# Minibinder variants against an ArsR family transcriptional regulator

The target was a transcriptional regulator of the ArsR family. Its binding site combined an acidic helix and adjoining loops with neighboring strands bearing tryptophans.

Target sequence: MSNNNSMIQPLELFKVLSDPTRLKIFQILYNKESRCVGELVEILDQPQPTISRHLNHLKKLGILNCVRDGTWMWYEVANDLPEWCQNILDITYKQVSSKEKAILKSA

Starting 80-residue minibinder: SDDEFMTEEDREVFRRRRSRPYRRFGKMLRMLYRLYKRGLISREQLVRRLGRMVRRLEQEDPELARLVRRIAERILRLTQ

Co-folded model of the target and the binder:
């Protein structure tokens, strides 16, 4: 059965991933425990309003889910993405993870 | 090795407090220290980022913020 996340079209996916910060957010969240905004601010060394705007954008497209745990909001990659979208994200992650040294330099 | 900046008492607090924020910010402190020790950020950047972390935590979890500040101050002493 195909995953009917009909709000994500290929152009929208590629547009959102064409930003360096959103690519790094995706890499950090892919295959990892969920992260709160404060963590992402420190990993990426960017202002919280900037990070929050990117996270909201990714959430609106259905790429990320947000879960409240106590006073904290935790972001993670959605588990109900269409297969075509998941395949693109998987392939993209492999290329970004070969750059994982740059993320670990900030992490 | 992870954390010459961590005392055994600090490690025990993180073990006893198993909430997600405690685990994540313990790892964040280790990340910042490692970045500095590897020459990937300057001491000025280390000071700024530790301070930002503490200030933000004070708004969300004052008890965690006190622990993180204590450890951050130790990191800064070790890297002078």
């Amino acid at each position: 059965m195909s995953n009917n996340n009909s709000m994500i079209q290929p152009l929208e996916l590629f547009k959102v991933l064409s930003d360096p910060t959103r690519l790094k957010i995706f890499q950090i969240l892919y295959n990892k425990e969920s992260r709160c905004v404060g963590e992402l601010v420190e990993i990426l060394d960017q202002p919280q309003p900037t990070i929050s705007r990117h996270l909201n954008h990714l959430k609106k497209l259905g790429i990320l889910n947000c879960v409240r745990d106590g006073t904290w909001m935790w972001y993670e990659v959605a588990n109900d993405l269409p297969e075509w979208c998941q395949n693109i994200l998987d392939i993209t992650y492999k290329q970004v993870s070969s750059k994982e040294k740059a993320i670990l330099k900030s992490a | 090795s992870d954390d010459e900046f961590m005392t055994e008492e600090d490690r025990e607090v993180f073990r006893r407090r198993r909430s997600r924020p405690y685990r994540r910010f313990g790892k964040m402190l280790r990340m910042l220290y490692r970045l500095y020790k590897r020459g990937l950020i300057s001491r000025e950047q280390l000071v700024r980022r530790l301070g930002r972390m503490v200030r933000r935590l004070e708004q969300e979890d004052p008890e965690l913020a006190r622990l993180v500040r204590r450890i951050a101050e130790r990191i800064l002493r070790l890297t002078q």

All structures and effects on binding described here were computed, and none has been tested experimentally.

In the starting model, binder helices 2 and 3 lay across the site, reaching from target W72 and W74 to target E39, E42 and D45. Each design was made by editing the incumbent, the best binder up to that point, and was compared with it.

## Design 1: M to R at position 53

Changing M to R at position 53, in helix 3, lowered the ranking. The methionine had rested against target E42, and the variant could not be placed reliably. A nearby acid was evidently not enough to make arginine suitable here.

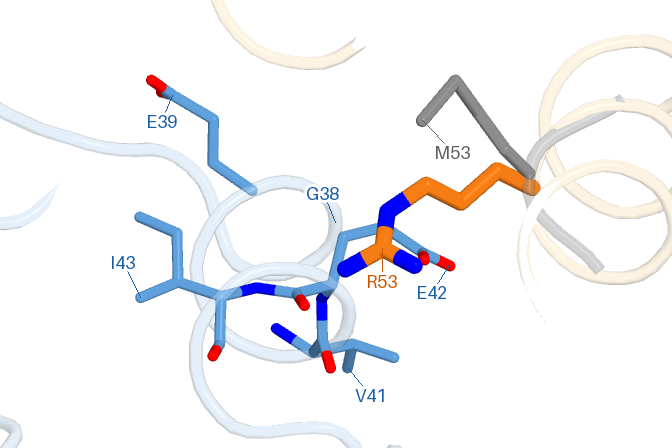
M (gray) to R (orange) at position 53, overlaid on the earlier design's pose, with target G38, E39, V41, E42 and I43 in blue. In every panel, a dashed line is a polar contact in that particular model; the text counts only contacts that most of the models share.

## Design 2: R to K at position 52

With R to K at position 52, also in helix 3, the design underperformed in silico. The arginine had touched target V41 and formed salt bridges with target E42 and D45. No dependable pose emerged for lysine. Since the charge was preserved, arginine's reach or broad guanidinium group probably mattered.

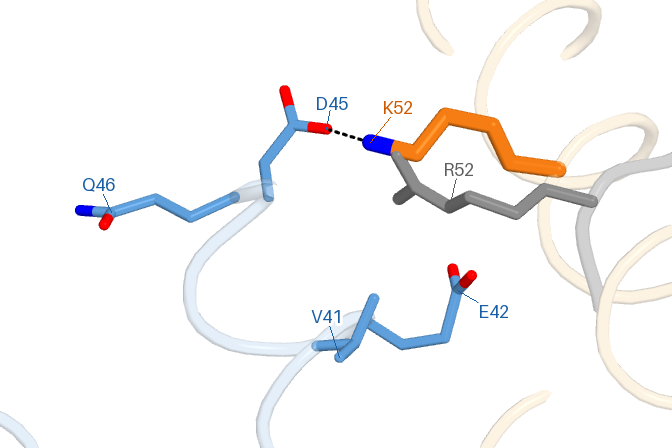
R to K at position 52, with target V41, E42, D45 and Q46.

## Design 3: M to R at position 31

The helix 2 edit M to R at position 31 ranked higher and gave a new incumbent. Methionine had packed against target E42, I43 and A107. Arginine kept the packing on I43 and A107 and added hydrogen bonds to the target backbone at E42 and I43. Carbonyls near the end of a helix often lack partners, which may explain the value of a long donor here.

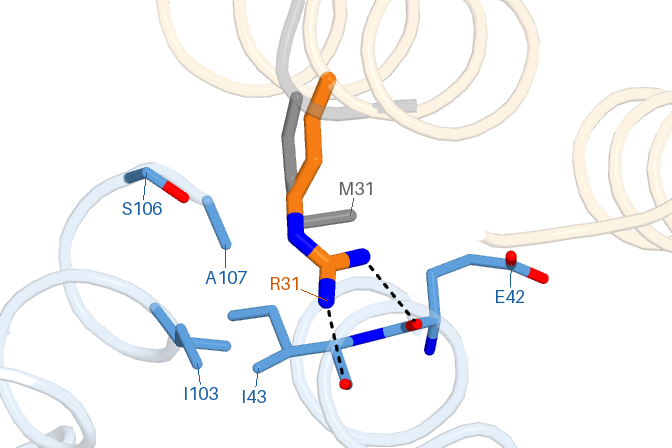
M to R at position 31, with target E42, I43, I103, S106 and A107.

## Design 4: R to I at position 31

Computed binding fell sharply with R to I at position 31, and the model settled on no reliable complex. Isoleucine could not supply arginine's hydrogen bonds to the backbone of target E42 and I43. Its short, branched shape may also have suited the surface at target I43 and A107 poorly.

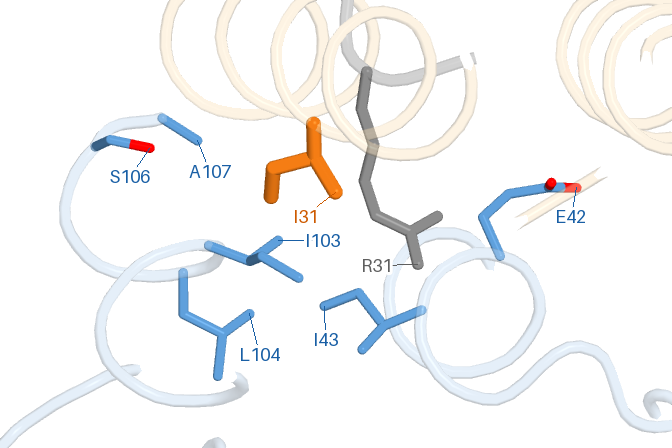
R to I at position 31, among target E42, I43, I103, L104, S106 and A107.

## Design 5: R to A at position 56

Trimming R to A at position 56, in helix 3, outperformed the incumbent in silico and was carried forward. In the incumbent, arginine had lain against target V37 and G38 and hydrogen-bonded to target Q48; alanine only grazed G38 and Q48. Binder F25 gained contact with target G38, while binder R49 and R52 rearranged around target E42 and D45. Removing a bulky charged group may have let its neighbors settle better.

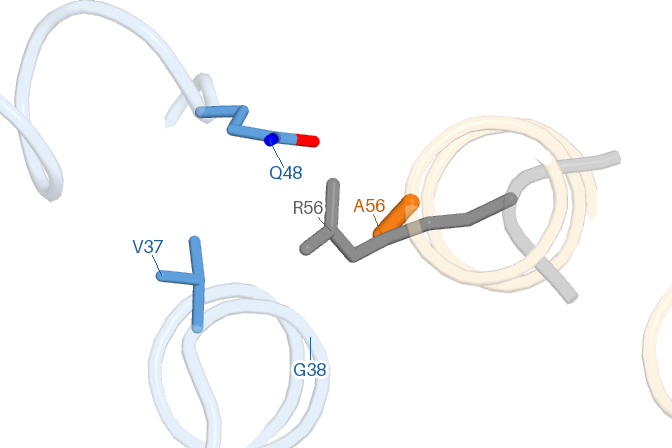
R to A at position 56, beside target V37, G38 and Q48.

## Design 6: L to I at position 32

Swapping L to I at position 32, in helix 2, left the ranking essentially unchanged, and leucine stayed. Leucine had packed against target E42, which isoleucine scarcely reached. Close packing there appeared to matter little between these similar hydrophobic residues.

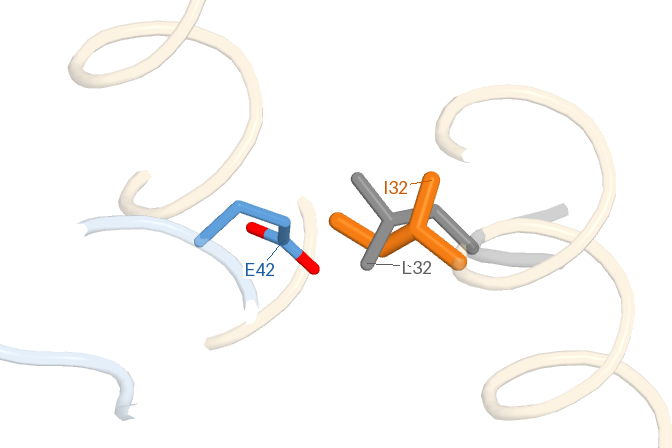
L to I at position 32, beside target E42.

## Design 7: P to F at position 21

The design with P to F at position 21, in helix 2, was expected to be a much weaker binder. Proline had nestled against target W72 and W74, whereas the variant had no trustworthy pose. Proline's compact ring packs well on aromatic faces, and phenylalanine may have been too large for the space.

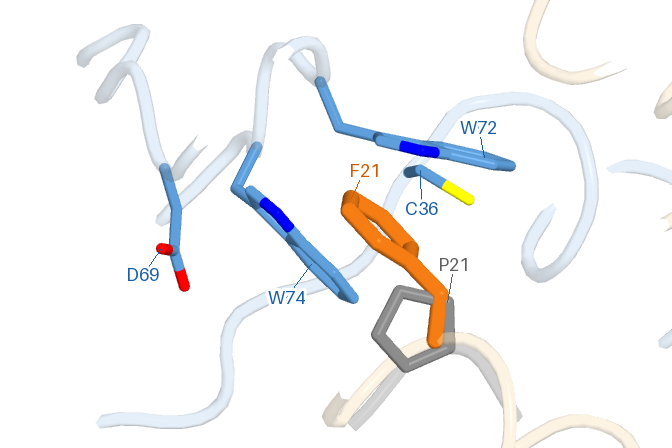
P to F at position 21, with target C36, D69, W72 and W74.

## Design 8: M to I at position 53 and E to A at position 60

Together, the helix 3 edits M to I at position 53 and E to A at position 60 ranked lower. Isoleucine preserved the contact with target E42. Alanine kept a backbone hydrogen bond to target T71 and packing on target W72, but lost glutamate's hydrogen bond to the backbone of target M73. Binder R20 also lost its bond to target S34. These losses may have contributed, though neither edit was tested alone.

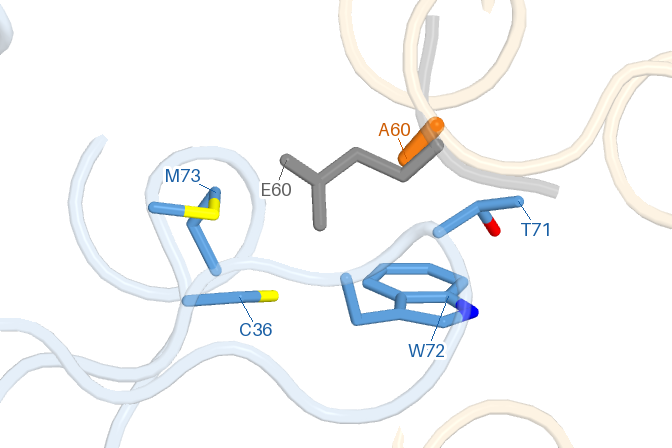
E to A at position 60, with target C36, T71, W72 and M73.

## Design 9: L to W at position 64

Enlarging L to W at position 64, in helix 4, sent computed binding steeply down. Leucine had leaned on target W72, and the new complex was too uncertain to interpret. An indole may have crowded the other binder side chains gathered around that target tryptophan.

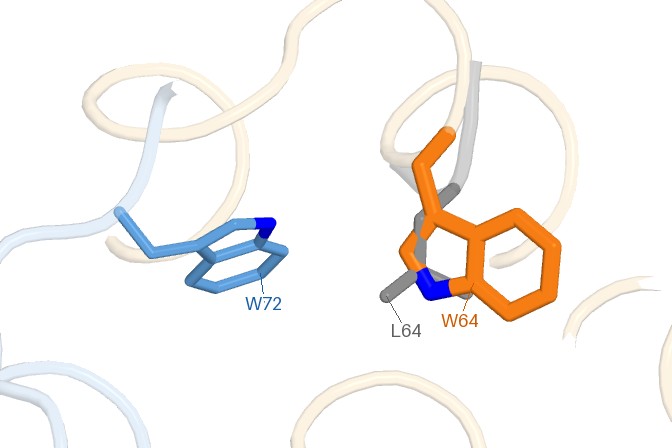
L to W at position 64, beside target W72.

## Design 10: P to F at position 21 and E to Y at position 60

Combining P to F at position 21 with E to Y at position 60 ranked far lower. Both original residues had contacted target W72, and the glutamate had also bonded to the backbone of target M73. The variant lacked a credible pose. Because the phenylalanine edit had caused a large drop alone, the effect of tyrosine remained unknown.

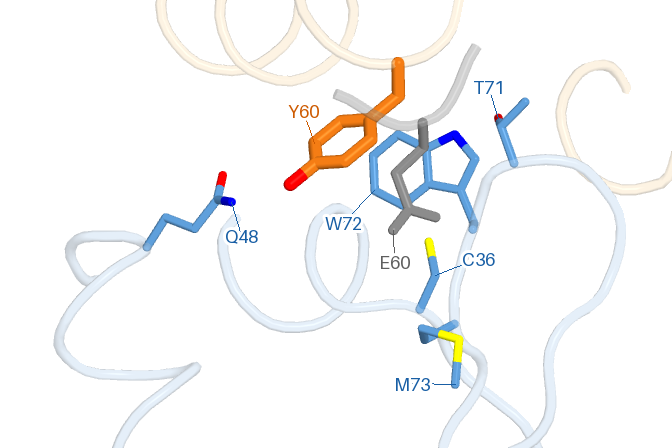
E to Y at position 60, with target C36, Q48, T71, W72 and M73.

## Design 11: L to R at position 32

The edit L to R at position 32 underperformed in silico. Arginine retained leucine's packing on target E42 and added a salt bridge to it. However, binder R49 stopped packing on that glutamate and bonded to its backbone, while binder R52 and E60 lost hydrogen bonds to the target backbone. The new ion pair may not have repaid the disturbance to its surroundings.

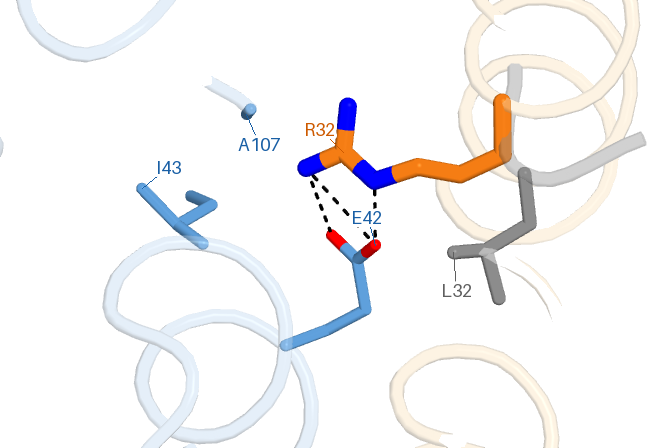
L to R at position 32, with target E42, I43 and A107.

## Design 12: R to K at position 49

A much weaker binder was predicted for R to K at position 49, in helix 3. Arginine had lain along target E42 and D45, forming a salt bridge with E42; the lysine variant could not be positioned with confidence. As at position 52, charge alone seemed insufficient, perhaps because lysine offers a narrower spread of hydrogen bonds.

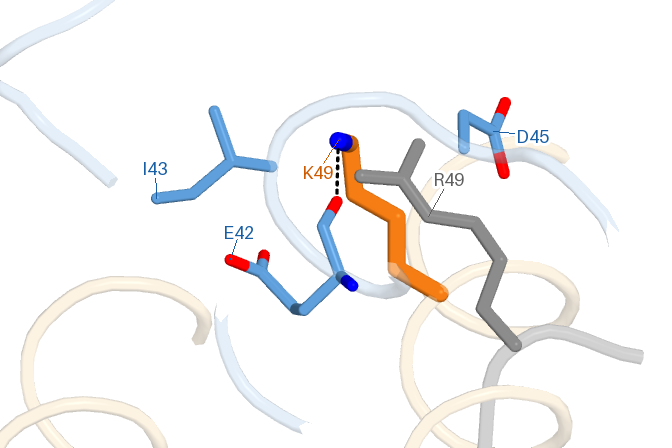
R to K at position 49, with target E42, I43 and D45.

## Design 13: R to M at position 20 and L to S at position 57

Pairing R to M at position 20, in helix 2, with L to S at position 57, in helix 3, ranked far below the incumbent. Arginine had hydrogen-bonded to target S34 and rested on target W74, while leucine had touched target W72. No reliable arrangement was found. Losing the polar group, the hydrophobic contact or both could have been responsible.

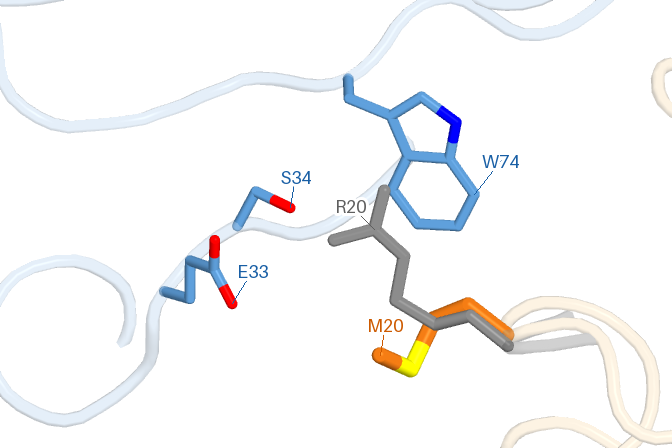
R to M at position 20, overlaid on the earlier design's pose, with target E33, S34 and W74.

## Design 14: R to I at position 20 and R to K at position 49

Computed binding dropped heavily with R to I at position 20 plus R to K at position 49. The arginines had engaged target S34 and W74, and target E42 and D45, respectively, and the placement of their replacements was uncertain. The lysine edit had been very costly alone, so this design said little about position 20.

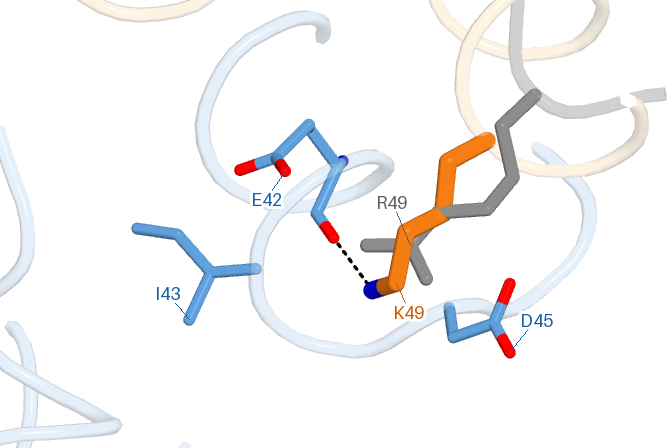
R to K at position 49, beside target E42, I43 and D45.

## Design 15: F to D at position 5 and A to M at position 56

The combination of F to D at position 5 and A to M at position 56 ranked higher, and both edits entered the incumbent. Position 5, in a loop, made no persistent target contact with either residue. Methionine packed on target G38, V41 and Q48, where alanine had hardly reached. Binder R49 gained a salt bridge to target D45, and binder R52 regained one to target E42. The contacts suggested position 56 as the cause, but the edits were not separated.

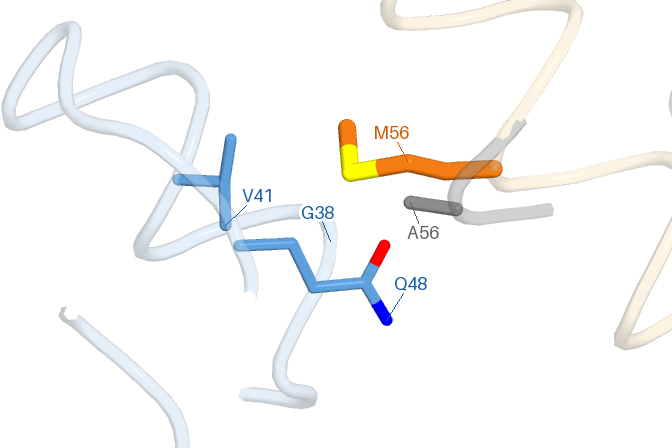
A to M at position 56, with target G38, V41 and Q48.

## Design 16: R to M at position 20 and L to H at position 32

With R to M at position 20 and L to H at position 32, the design underperformed by a wide margin in silico. Arginine had by then added a salt bridge with target D69 to its contacts with target S34 and W74, and leucine still met target E42. Methionine could not form that bridge, but without a dependable pose or separate edits, the cause stayed open.

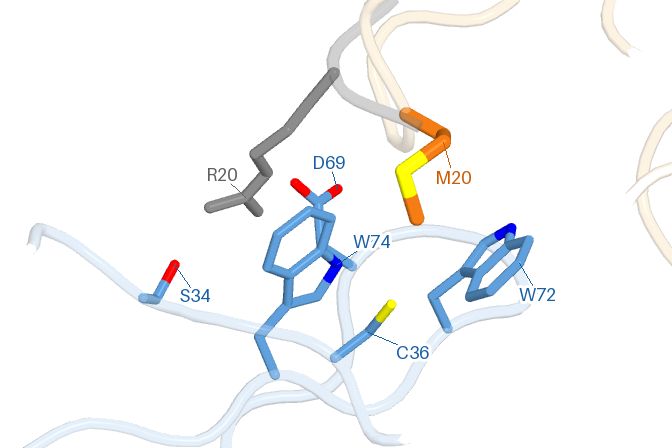
R to M at position 20, with target S34, C36, D69, W72 and W74.

## Design 17: M to F at position 56

Computed binding went up with M to F at position 56, and this design became the incumbent. Phenylalanine kept methionine's contacts with target G38 and Q48, gave up target V41, and reached target C36, V37 and W72. Glycine leaves a helix surface open, and a flat ring plausibly covered the patch at target G38 better than a flexible chain.

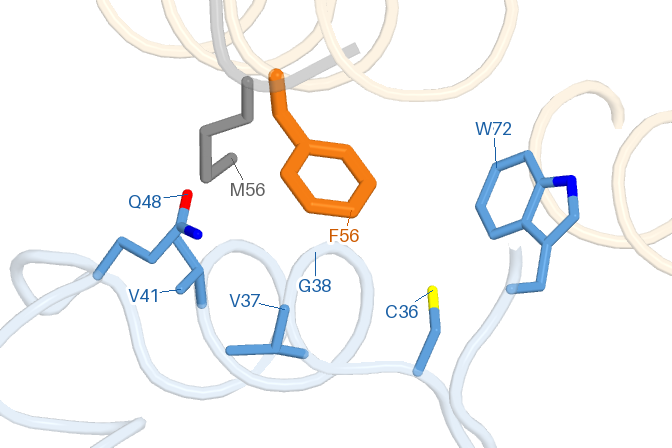
M to F at position 56, among target C36, V37, G38, V41, Q48 and W72.

## Design 18: R to K at position 24

The helix 2 edit R to K at position 24 ranked about level with the incumbent and was not kept. Lysine preserved the salt bridges to target E33 and E39 and the hydrogen bond to the backbone of target S34, and also touched target W74. Both residues sat near the like charge of target R35. Here either basic side chain seemed adequate.

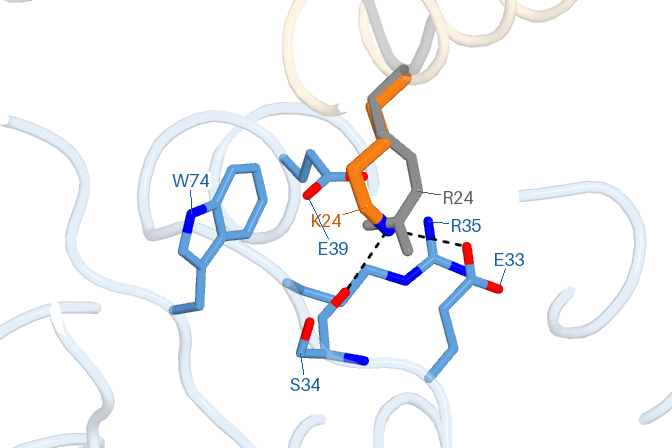
R to K at position 24, with target E33, S34, R35, E39 and W74.

## Design 19: R to N at position 49 and R to H at position 52

Changing R to N at position 49 and R to H at position 52 was expected to weaken binding greatly. Each arginine had formed salt bridges with target E42 and D45. Asparagine merely brushed target V41, E42 and D45, and histidine retained only the packing on V41. Binder F25 and M53 also lost contact with target E39 and E42, respectively. The shorter, largely neutral pair apparently could not hold the acidic patch.

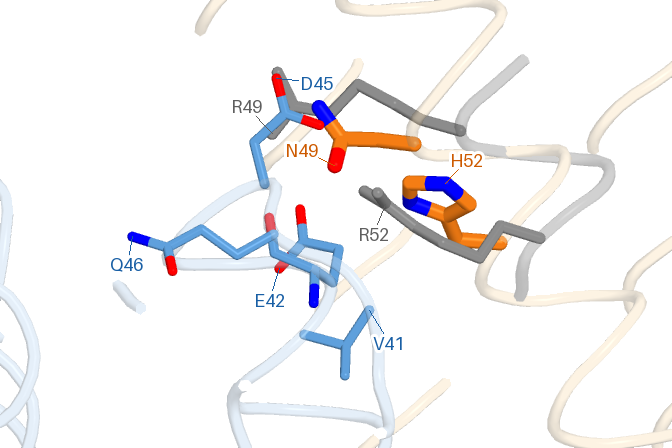
R to N at position 49 and R to H at position 52, with target V41, E42, D45 and Q46.

## The final design

Design 17 was the best overall and ranked far above the start. It carried F to D at position 5, M to R at position 31 and, by way of alanine and methionine, R to F at position 56.

Final sequence: SDDEDMTEEDREVFRRRRSRPYRRFGKMLRRLYRLYKRGLISREQLVRRLGRMVRFLEQEDPELARLVRRIAERILRLTQ

Its interface was modeled with confidence. Binder R31 now formed a salt bridge with target E42 in place of its earlier backbone hydrogen bonds, and still packed on target A107.

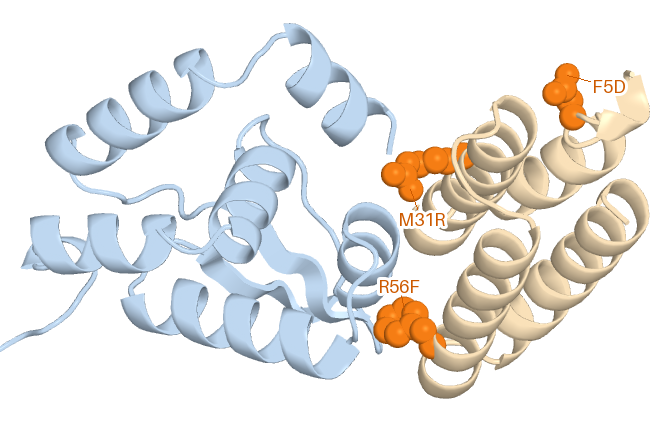
The whole final complex, with the target pale blue, the binder pale orange and side chains that differ from the start as orange spheres.

## What this target wants from a binder

Around target E42 and D45, the predictions favored arginine at binder positions 31, 49 and 52. Lysine was a poorer substitute at 52 and a far poorer one at 49, although it served about equally at 24, facing target E33 and E39. Extra positive charge did not help everywhere: leucine at 32 and methionine at 53 both outranked arginine.

Over target G38, the predictions favored a hydrophobic side chain at binder position 56, with phenylalanine the best tried. Target W72 was enclosed by binder P21, F25, F56, L57, E60, D61 and L64, and larger aromatics at 21 or 64 were strongly disfavored. Binder R20, L57 and E60 looked worth retaining, though they were changed only alongside other edits.

Overall, the models favored arginines on the acidic patch, a ring over the target glycine and snug packing around the target tryptophans. The changes to avoid were shortening those arginines, adding arginine at 32 or 53, and forcing bulk in at 21 or 64.